# Minibinder mutations against a HIT domain-containing protein

The target is a HIT domain-containing protein from Chloroflexota.

Target sequence: MISGKVEANFVYQSDEVVAFLSEEQPNPYKVVVAPRKHIETIYDLDDQLAACIFQATVHVARAIRRASNCPGLSLVQANGHAAQQRVRHFHLHLLPRFPHDTALGRVFLRWEGCPAERSELERLAADLHAQLSHQSHSC

Starting binder sequence: SRREKRRLIKEIRELAEKLKKAGNTDYAEGLDYDEFDEDELEDVIASLKFALIIVQANQQRKQQ

All structures and binding outcomes are computed rather than measured.

## Lysine 18 to glutamate, alanine 46 to glutamate

With these mutations, the binder likely ranks alongside the starting design, which remains the incumbent, the best design so far. In the binder's first helix, position 18 loses its hydrogen bond to the backbone of target Gly4, while Glu14 gains a salt bridge to target Lys5. In the second helix, Glu46 pairs with target Arg86, which alanine only grazes. The gains and the loss may cancel.

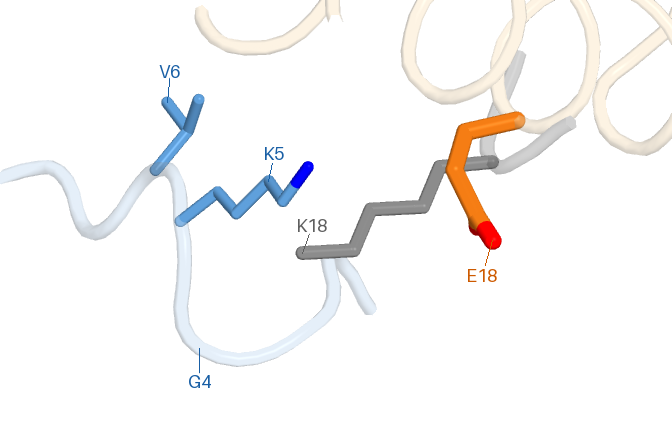
Lysine 18 to glutamate near target Gly4, Lys5 and Val6, with the old side chain gray, the new one orange and target residues blue. In every panel, a dashed line is a polar contact in that particular model; only those that persist from model to model count as bonds in the text.

## Isoleucine 54 to arginine, alanine 57 to methionine

For this candidate, we'd expect binding to be far weaker than the incumbent's. Binder Ile54 originally rests against target His89, and Ala57 against target Phe10 and Val18. The candidate cannot be placed reliably on the target, so its contacts are unknown, but the longer side chains may crowd a close-fitting surface.

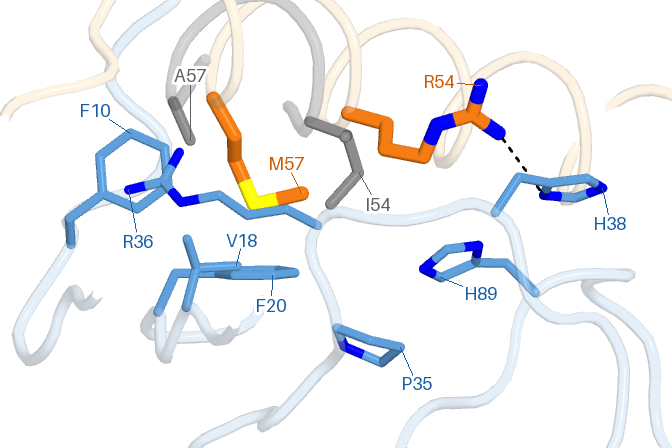
Isoleucine 54 to arginine and alanine 57 to methionine, with target Phe10, Val18, Arg36 and His89.

## Phenylalanine 50 to isoleucine, glutamine 56 to alanine

If tested, this candidate is predicted to come out behind the incumbent. Binder Phe50 sits among target Phe20, Val32, Ala34, Val87, His89 and His91, of which isoleucine retains only Phe20. The binder shifts, and its positions 56 and 60 lose contact with target Phe10. An underfilled pocket is a plausible cause, although neither mutation is tested alone.

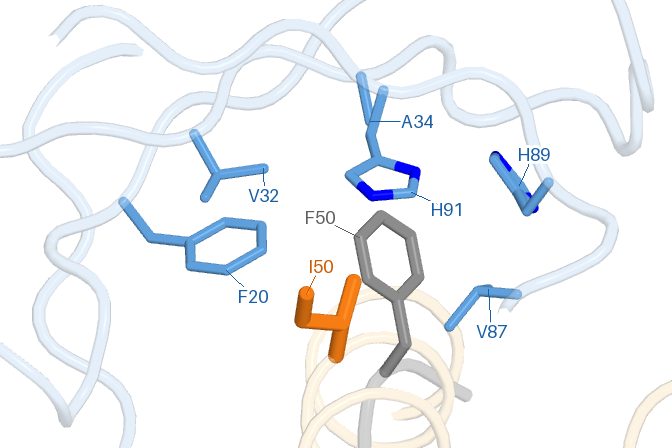
Phenylalanine 50 to isoleucine among target Phe20, Val32, Ala34, Val87, His89 and His91.

## Aspartate 39 to glutamine, isoleucine 53 to phenylalanine, alanine 57 to phenylalanine

Relative to the incumbent, these mutations seem to strongly disfavor the modelled complex, and no dependable binding arrangement emerges. Glutamine removes the charge that pairs binder Asp39 with target Arg110. Binder Ile53 and Ala57 both adjoin target Phe10, where added aromatic rings may not fit together.

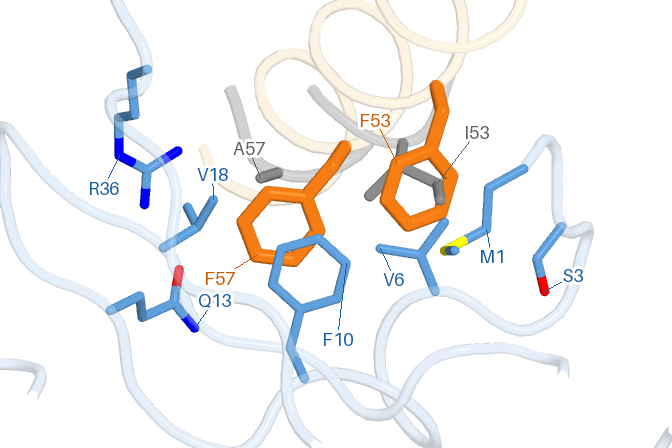
Isoleucine 53 to phenylalanine and alanine 57 to phenylalanine, with target Val6, Phe10, Val18 and Arg36.

## Isoleucine 53 to threonine, isoleucine 54 to arginine, glutamine 56 to arginine

One would expect this candidate to bind far more weakly than the incumbent. Binder Ile53 originally covers target Val6, Ala8, Phe10 and Phe20, while Ile54 meets target His89 and Gln56 meets target Phe10. The candidate's placement is uncertain, but polar and charged groups are probably costly to bury against this largely nonpolar surface.

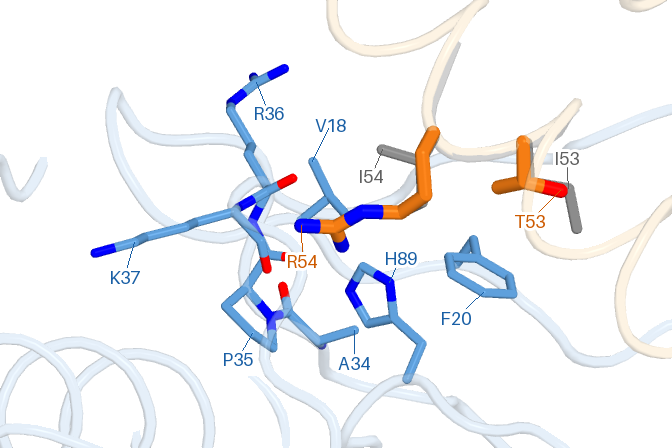
Isoleucine 53 to threonine and isoleucine 54 to arginine, overlaid on the incumbent's pose near target Val18, Phe20, Arg36 and His89.

## Glutamate 14 to glutamine, isoleucine 53 to phenylalanine

Once these mutations are introduced, the predicted interaction persists at about the same strength, and the incumbent stays. Binder position 14 has no stable contact either way. Phe53 keeps target Ala8, Phe10 and Phe20 but loses Val6 as the binder shifts. Position 53 thus appears to tolerate a ring, suggesting that the earlier loss with Phe53 involves Gln39 or Phe57.

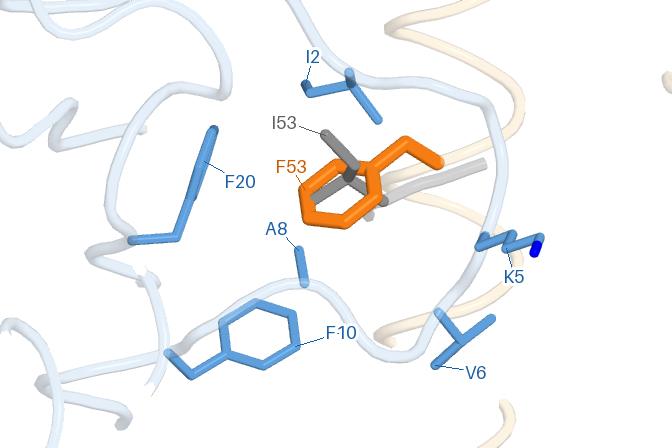
Isoleucine 53 to phenylalanine beside target Val6, Ala8, Phe10 and Phe20.

## Leucine 52 to aspartate, asparagine 58 to threonine, glutamine 60 to asparagine

With these mutations, the binder likely ranks below the incumbent. Asp52 gives up leucine's nonpolar contact with target Val6, and Thr58 loses the hydrogen bond to target Arg36. The shorter Asn60 no longer bonds to target Gln13 and only brushes target Phe10. Any of these losses could contribute.

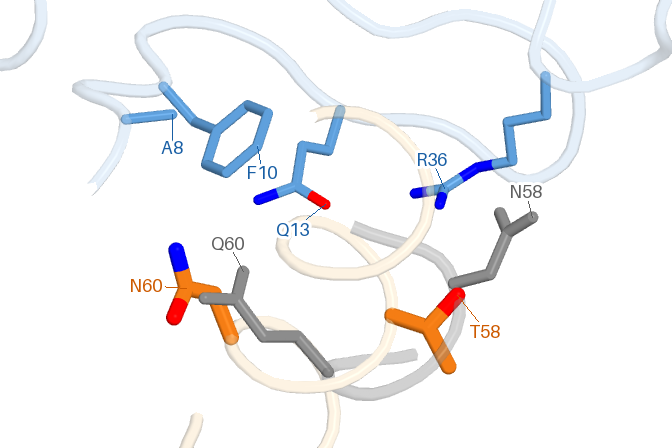
Asparagine 58 to threonine and glutamine 60 to asparagine, with target Phe10, Gln13 and Arg36.

## Tyrosine 27 to histidine, serine 47 to threonine

For this candidate, we'd expect stronger binding than the incumbent's, and both mutations are carried forward. Where serine only skims a target loop, binder Thr47 hydrogen-bonds to its backbone at Arg86 and Arg88 and lies against Arg88. The added methyl group may help orient the hydroxyl. His27, in the binder's loop, just reaches target His38, and its share of the gain is unresolved. Binder Ile54 also gains contact with target Arg36, while Lys49 loses its salt bridge to target Glu23.

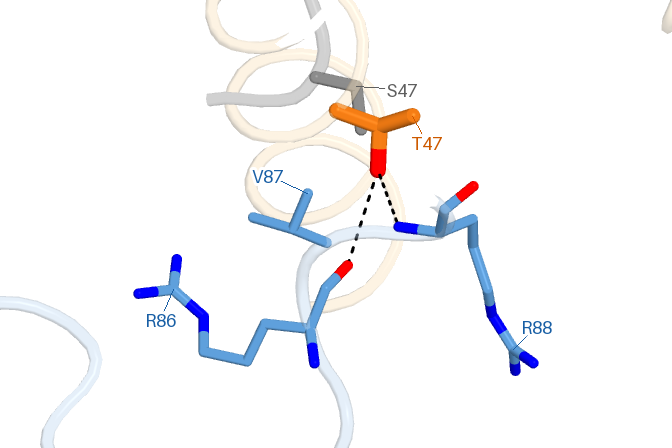
Serine 47 to threonine beside target Arg86, Val87 and Arg88.

## Aspartate 26 to glutamine, alanine 57 to proline

If tested, this candidate is expected to fall behind the new incumbent. Binder position 26 still meets target His38, but Pro57 loses alanine's contact with target Phe10. Nearby, binder Asn58 and Arg61 lose their hydrogen bonds to target Arg36 and Asp15, respectively. Proline lacks a backbone amide hydrogen and may distort this end of the helix.

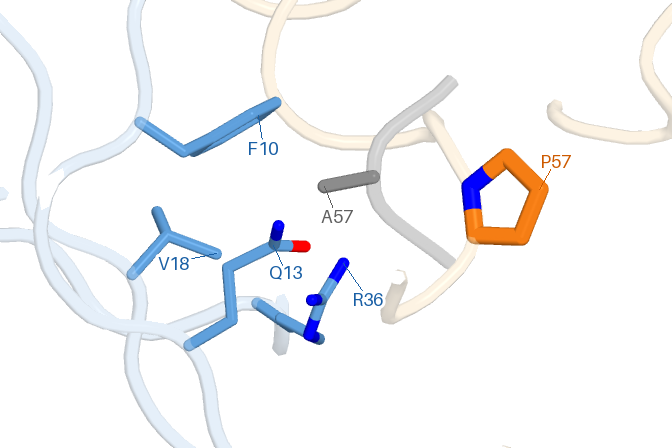
Alanine 57 to proline near target Phe10, Gln13, Val18 and Arg36.

## Arginine 6 to glutamate, asparagine 58 to aspartate

Relative to the incumbent, this pair seems to leave predicted complex formation unaffected and is not kept. Binder position 6 makes no lasting contact. Asp58 replaces a hydrogen bond to target Arg36 with a salt bridge, but Arg61 loses its bond to the backbone of target Asp15, possibly offsetting the gain.

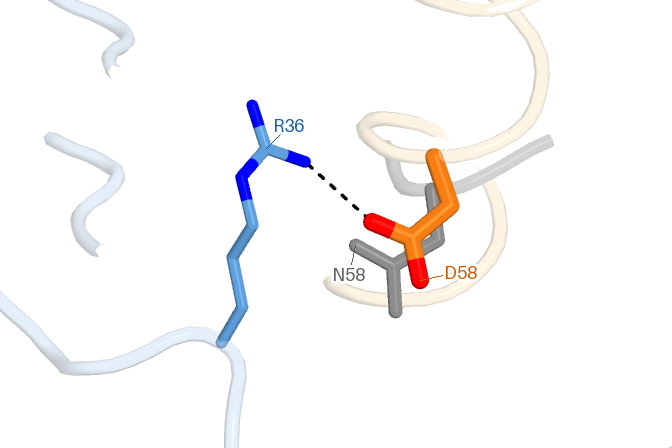
Asparagine 58 to aspartate beside target Arg36.

## Leucine 31 to glutamate, glutamine 56 to isoleucine

One would expect this candidate to bind more tightly than the incumbent, which it replaces. In the outgoing design, Gln56 touches target Val6 and hydrogen-bonds to its backbone. Ile56 instead lies against target Phe10, a suitable partner for a branched hydrocarbon. Glu31, in the binder's loop, has no stable contact here, though its contribution cannot be excluded.

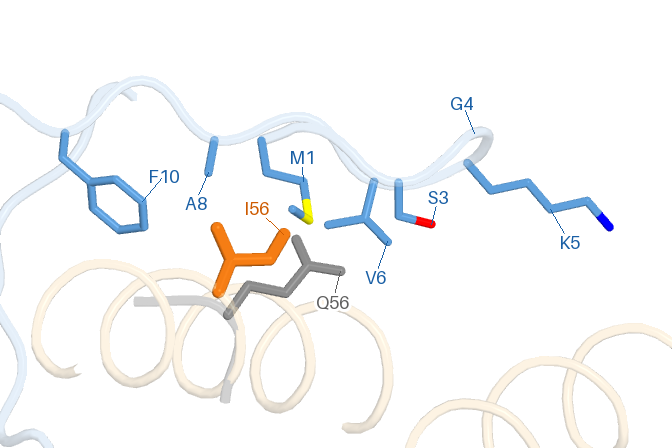
Glutamine 56 to isoleucine near target Met1, Ser3, Val6 and Phe10.

## Glutamate 42 to glutamine, alanine 46 to aspartate

Once these mutations are introduced, computed binding remains essentially unaltered, so neither is kept. Both binder positions go from marginal contact to engaging target Arg110, Gln42 by lying against it and Asp46 through a salt bridge. Binder Asp39 loses its close packing there, so the contacts may simply be redistributed.

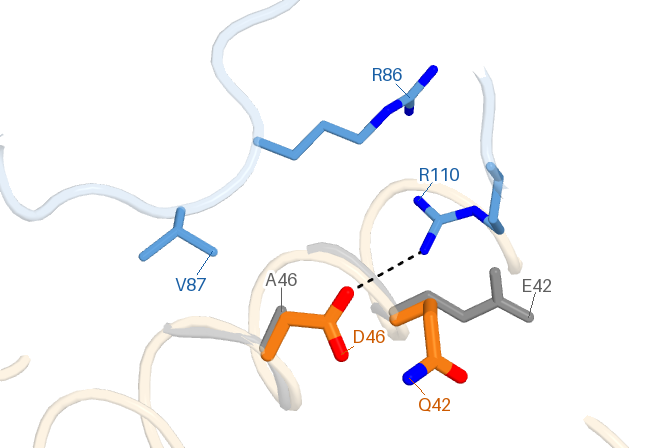
Glutamate 42 to glutamine and alanine 46 to aspartate, with target Arg86, Val87 and Arg110.

## Lysine 49 to asparagine, arginine 61 to tyrosine

With this pair, the binder likely ranks alongside the incumbent, which is retained. Tyr61 removes a positive charge near target Arg36, spreads across target Gln13, Ser14 and Asp15, and hydrogen-bonds to Asp15. Binder Asn49, however, keeps little of lysine's contact with target Val6. The effects may cancel, or both may be small.

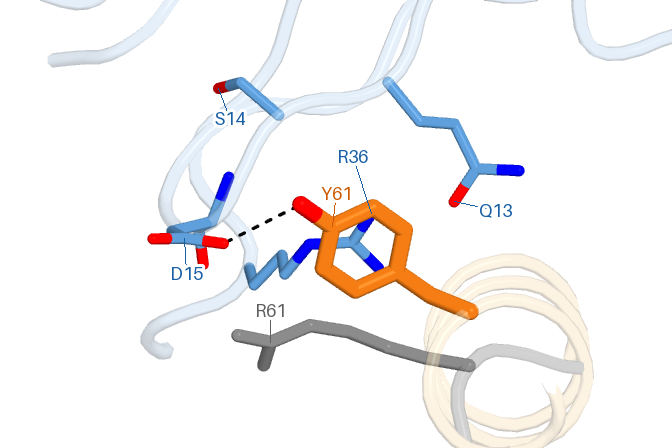
Arginine 61 to tyrosine beside target Gln13, Ser14, Asp15 and Arg36.

## Leucine 15 to tyrosine, aspartate 43 to asparagine, alanine 57 to proline

For this candidate, we'd expect binding to be far weaker than the incumbent's. Binder position 15 remains peripheral. Neutral Asn43 hydrogen-bonds to target Arg86 but forfeits the salt bridges to target Arg86 and Arg110. Pro57 still meets target Phe10, while binder Ile56 and Gln60 lose it. Helix distortion and lost charge pairing may compound each other.

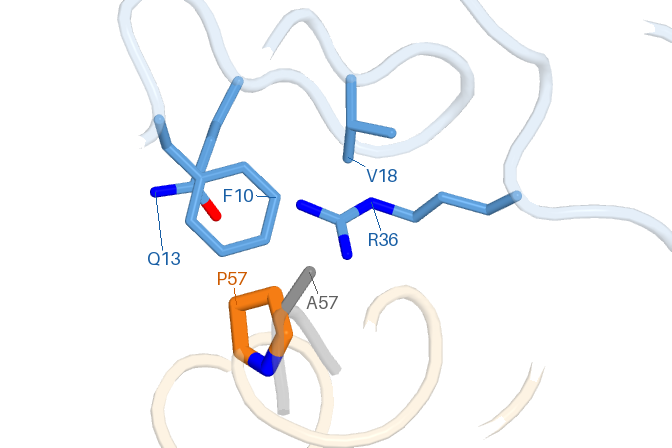
Alanine 57 to proline with target Phe10, Gln13, Val18 and Arg36.

## Glutamate 29 to arginine, arginine 61 to lysine

If tested, this candidate is predicted to come out ahead, and it becomes the incumbent. Binder position 29, previously unengaged, forms a salt bridge with target Glu40, despite approaching the like charge of target Arg88. Lys61 stays near target Arg36 and adds contact with target Asp15, including a hydrogen bond to its backbone. Either mutation could supply the gain, since both reach acidic partners.

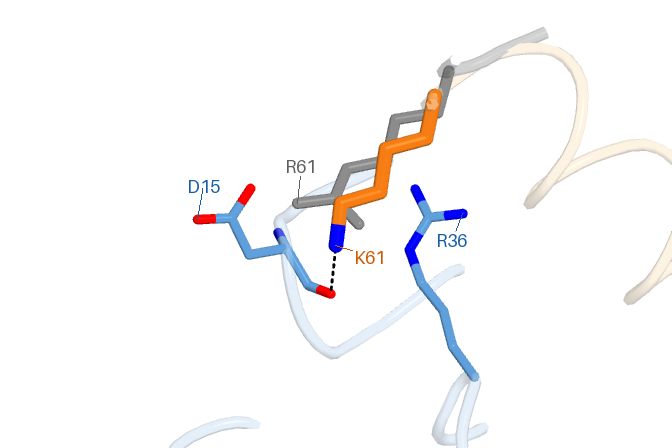
Arginine 61 to lysine beside target Asp15 and Arg36.

## Arginine 29 to lysine, glutamate 42 to aspartate, isoleucine 53 to valine

Relative to the incumbent, these mutations seem to leave modelled complex formation unaffected and are not adopted. Binder Lys29 loses the salt bridge to target Glu40, which suggests that this pairing is dispensable, and position 42 stays marginal. Val53 loses target Val6 but retains target Phe10 and Phe20, apparently enough nonpolar contact.

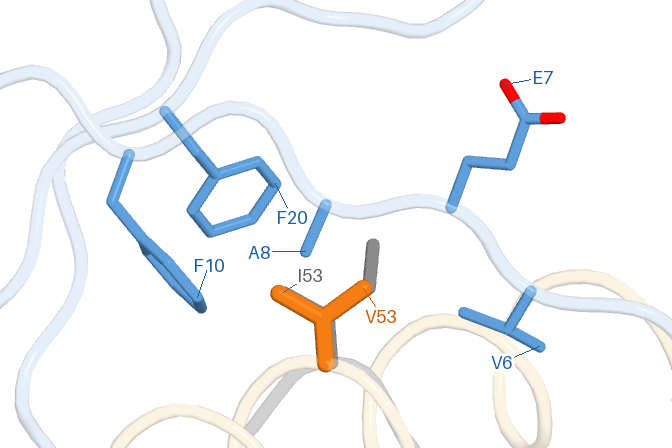
Isoleucine 53 to valine near target Val6, Phe10 and Phe20.

## Glutamate 31 to aspartate, isoleucine 53 to asparagine

One would expect this candidate to bind far more weakly than the incumbent. By this stage binder Glu31 forms a salt bridge with target Arg88, which the shorter aspartate loses. Asn53 meets target Ala8 and Phe20 but leaves Val6 and Phe10, and binder Leu52 also loses target Val6. A polar amide probably suits this patch poorly, although the lost salt bridge may matter too.

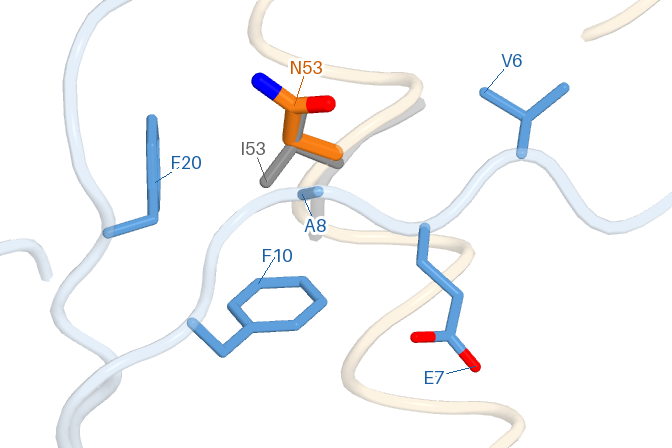
Isoleucine 53 to asparagine near target Val6, Ala8, Phe10 and Phe20.

## Aspartate 37 to threonine, alanine 51 to glycine, lysine 62 to alanine

Once these mutations are introduced, the predicted interaction strengthens, and all three are kept. None of these binder positions engages the target steadily before or after, so their contacts do not explain the gain. The effect may be indirect: the backbone of binder Asp26 now hydrogen-bonds to target His38, and His27 leaves target Arg88 to hydrogen-bond with target His89.

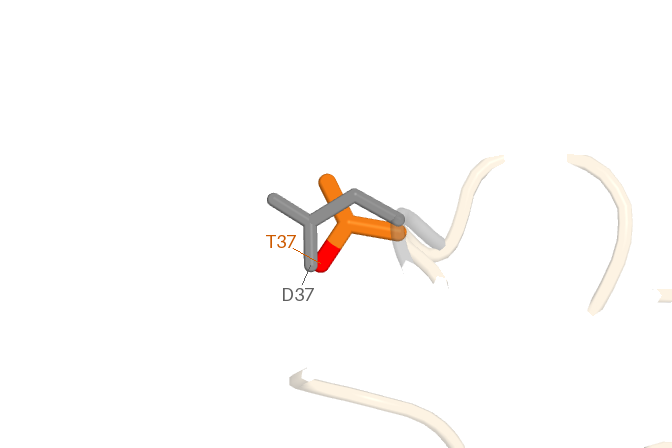
Aspartate 37 to threonine, with no target residue close enough to be drawn.

## The resulting design and what the target favors

This last candidate is the best overall. It is predicted to bind far better than the starting design, with a confidently modelled interface, and carries the new residues His27, Arg29, Glu31, Thr37, Thr47, Gly51, Ile56, Lys61 and Ala62.

Final binder sequence: SRREKRRLIKEIRELAEKLKKAGNTDHARGEDYDEFTEDELEDVIATLKFGLIIVIANQQKAQQ

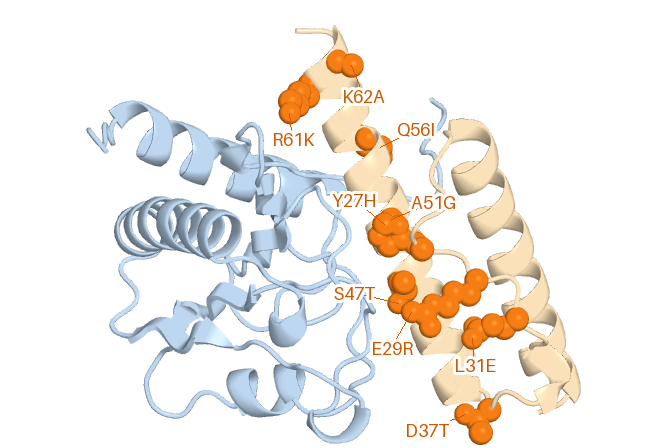
The whole final complex, with the target pale blue, the binder pale orange and side chains that differ from the start as orange spheres.

The predictions favor a nonpolar face on the binder's second helix, although mutations made in groups leave each residue's role an inference. Phe50 fills the pocket lined by target Phe20, Val32, Ala34, Val87, His89 and His91. Position 53 needs a hydrophobic side chain against target Phe10 and Phe20, with isoleucine, valine and phenylalanine all tolerated. Binder Leu52, Ile54, Ile56 and a small Ala57 complete this face.

Around it, the favored designs place Asp39 and Asp43 near target Arg110 and Arg86, and Thr47 against the backbone of target Arg88. Binder Asn58, Gln60 and Lys61 hydrogen-bond to target Arg36, Gln13 and Asp15, respectively. In the binder's loop, Asp26 and His27 meet target His38 and His89, while Glu31 pairs with target Arg88.

The predictions disfavor candidates that shrink Phe50, make position 53 polar, put arginine at 54, or put proline or a bulky residue at 57. Neutralizing Asp39 or Asp43, or giving up the contacts at 52, 58 and 60, also accompanies weaker predicted binding. Extra salt bridges from positions 46 and 58 bring no evident benefit.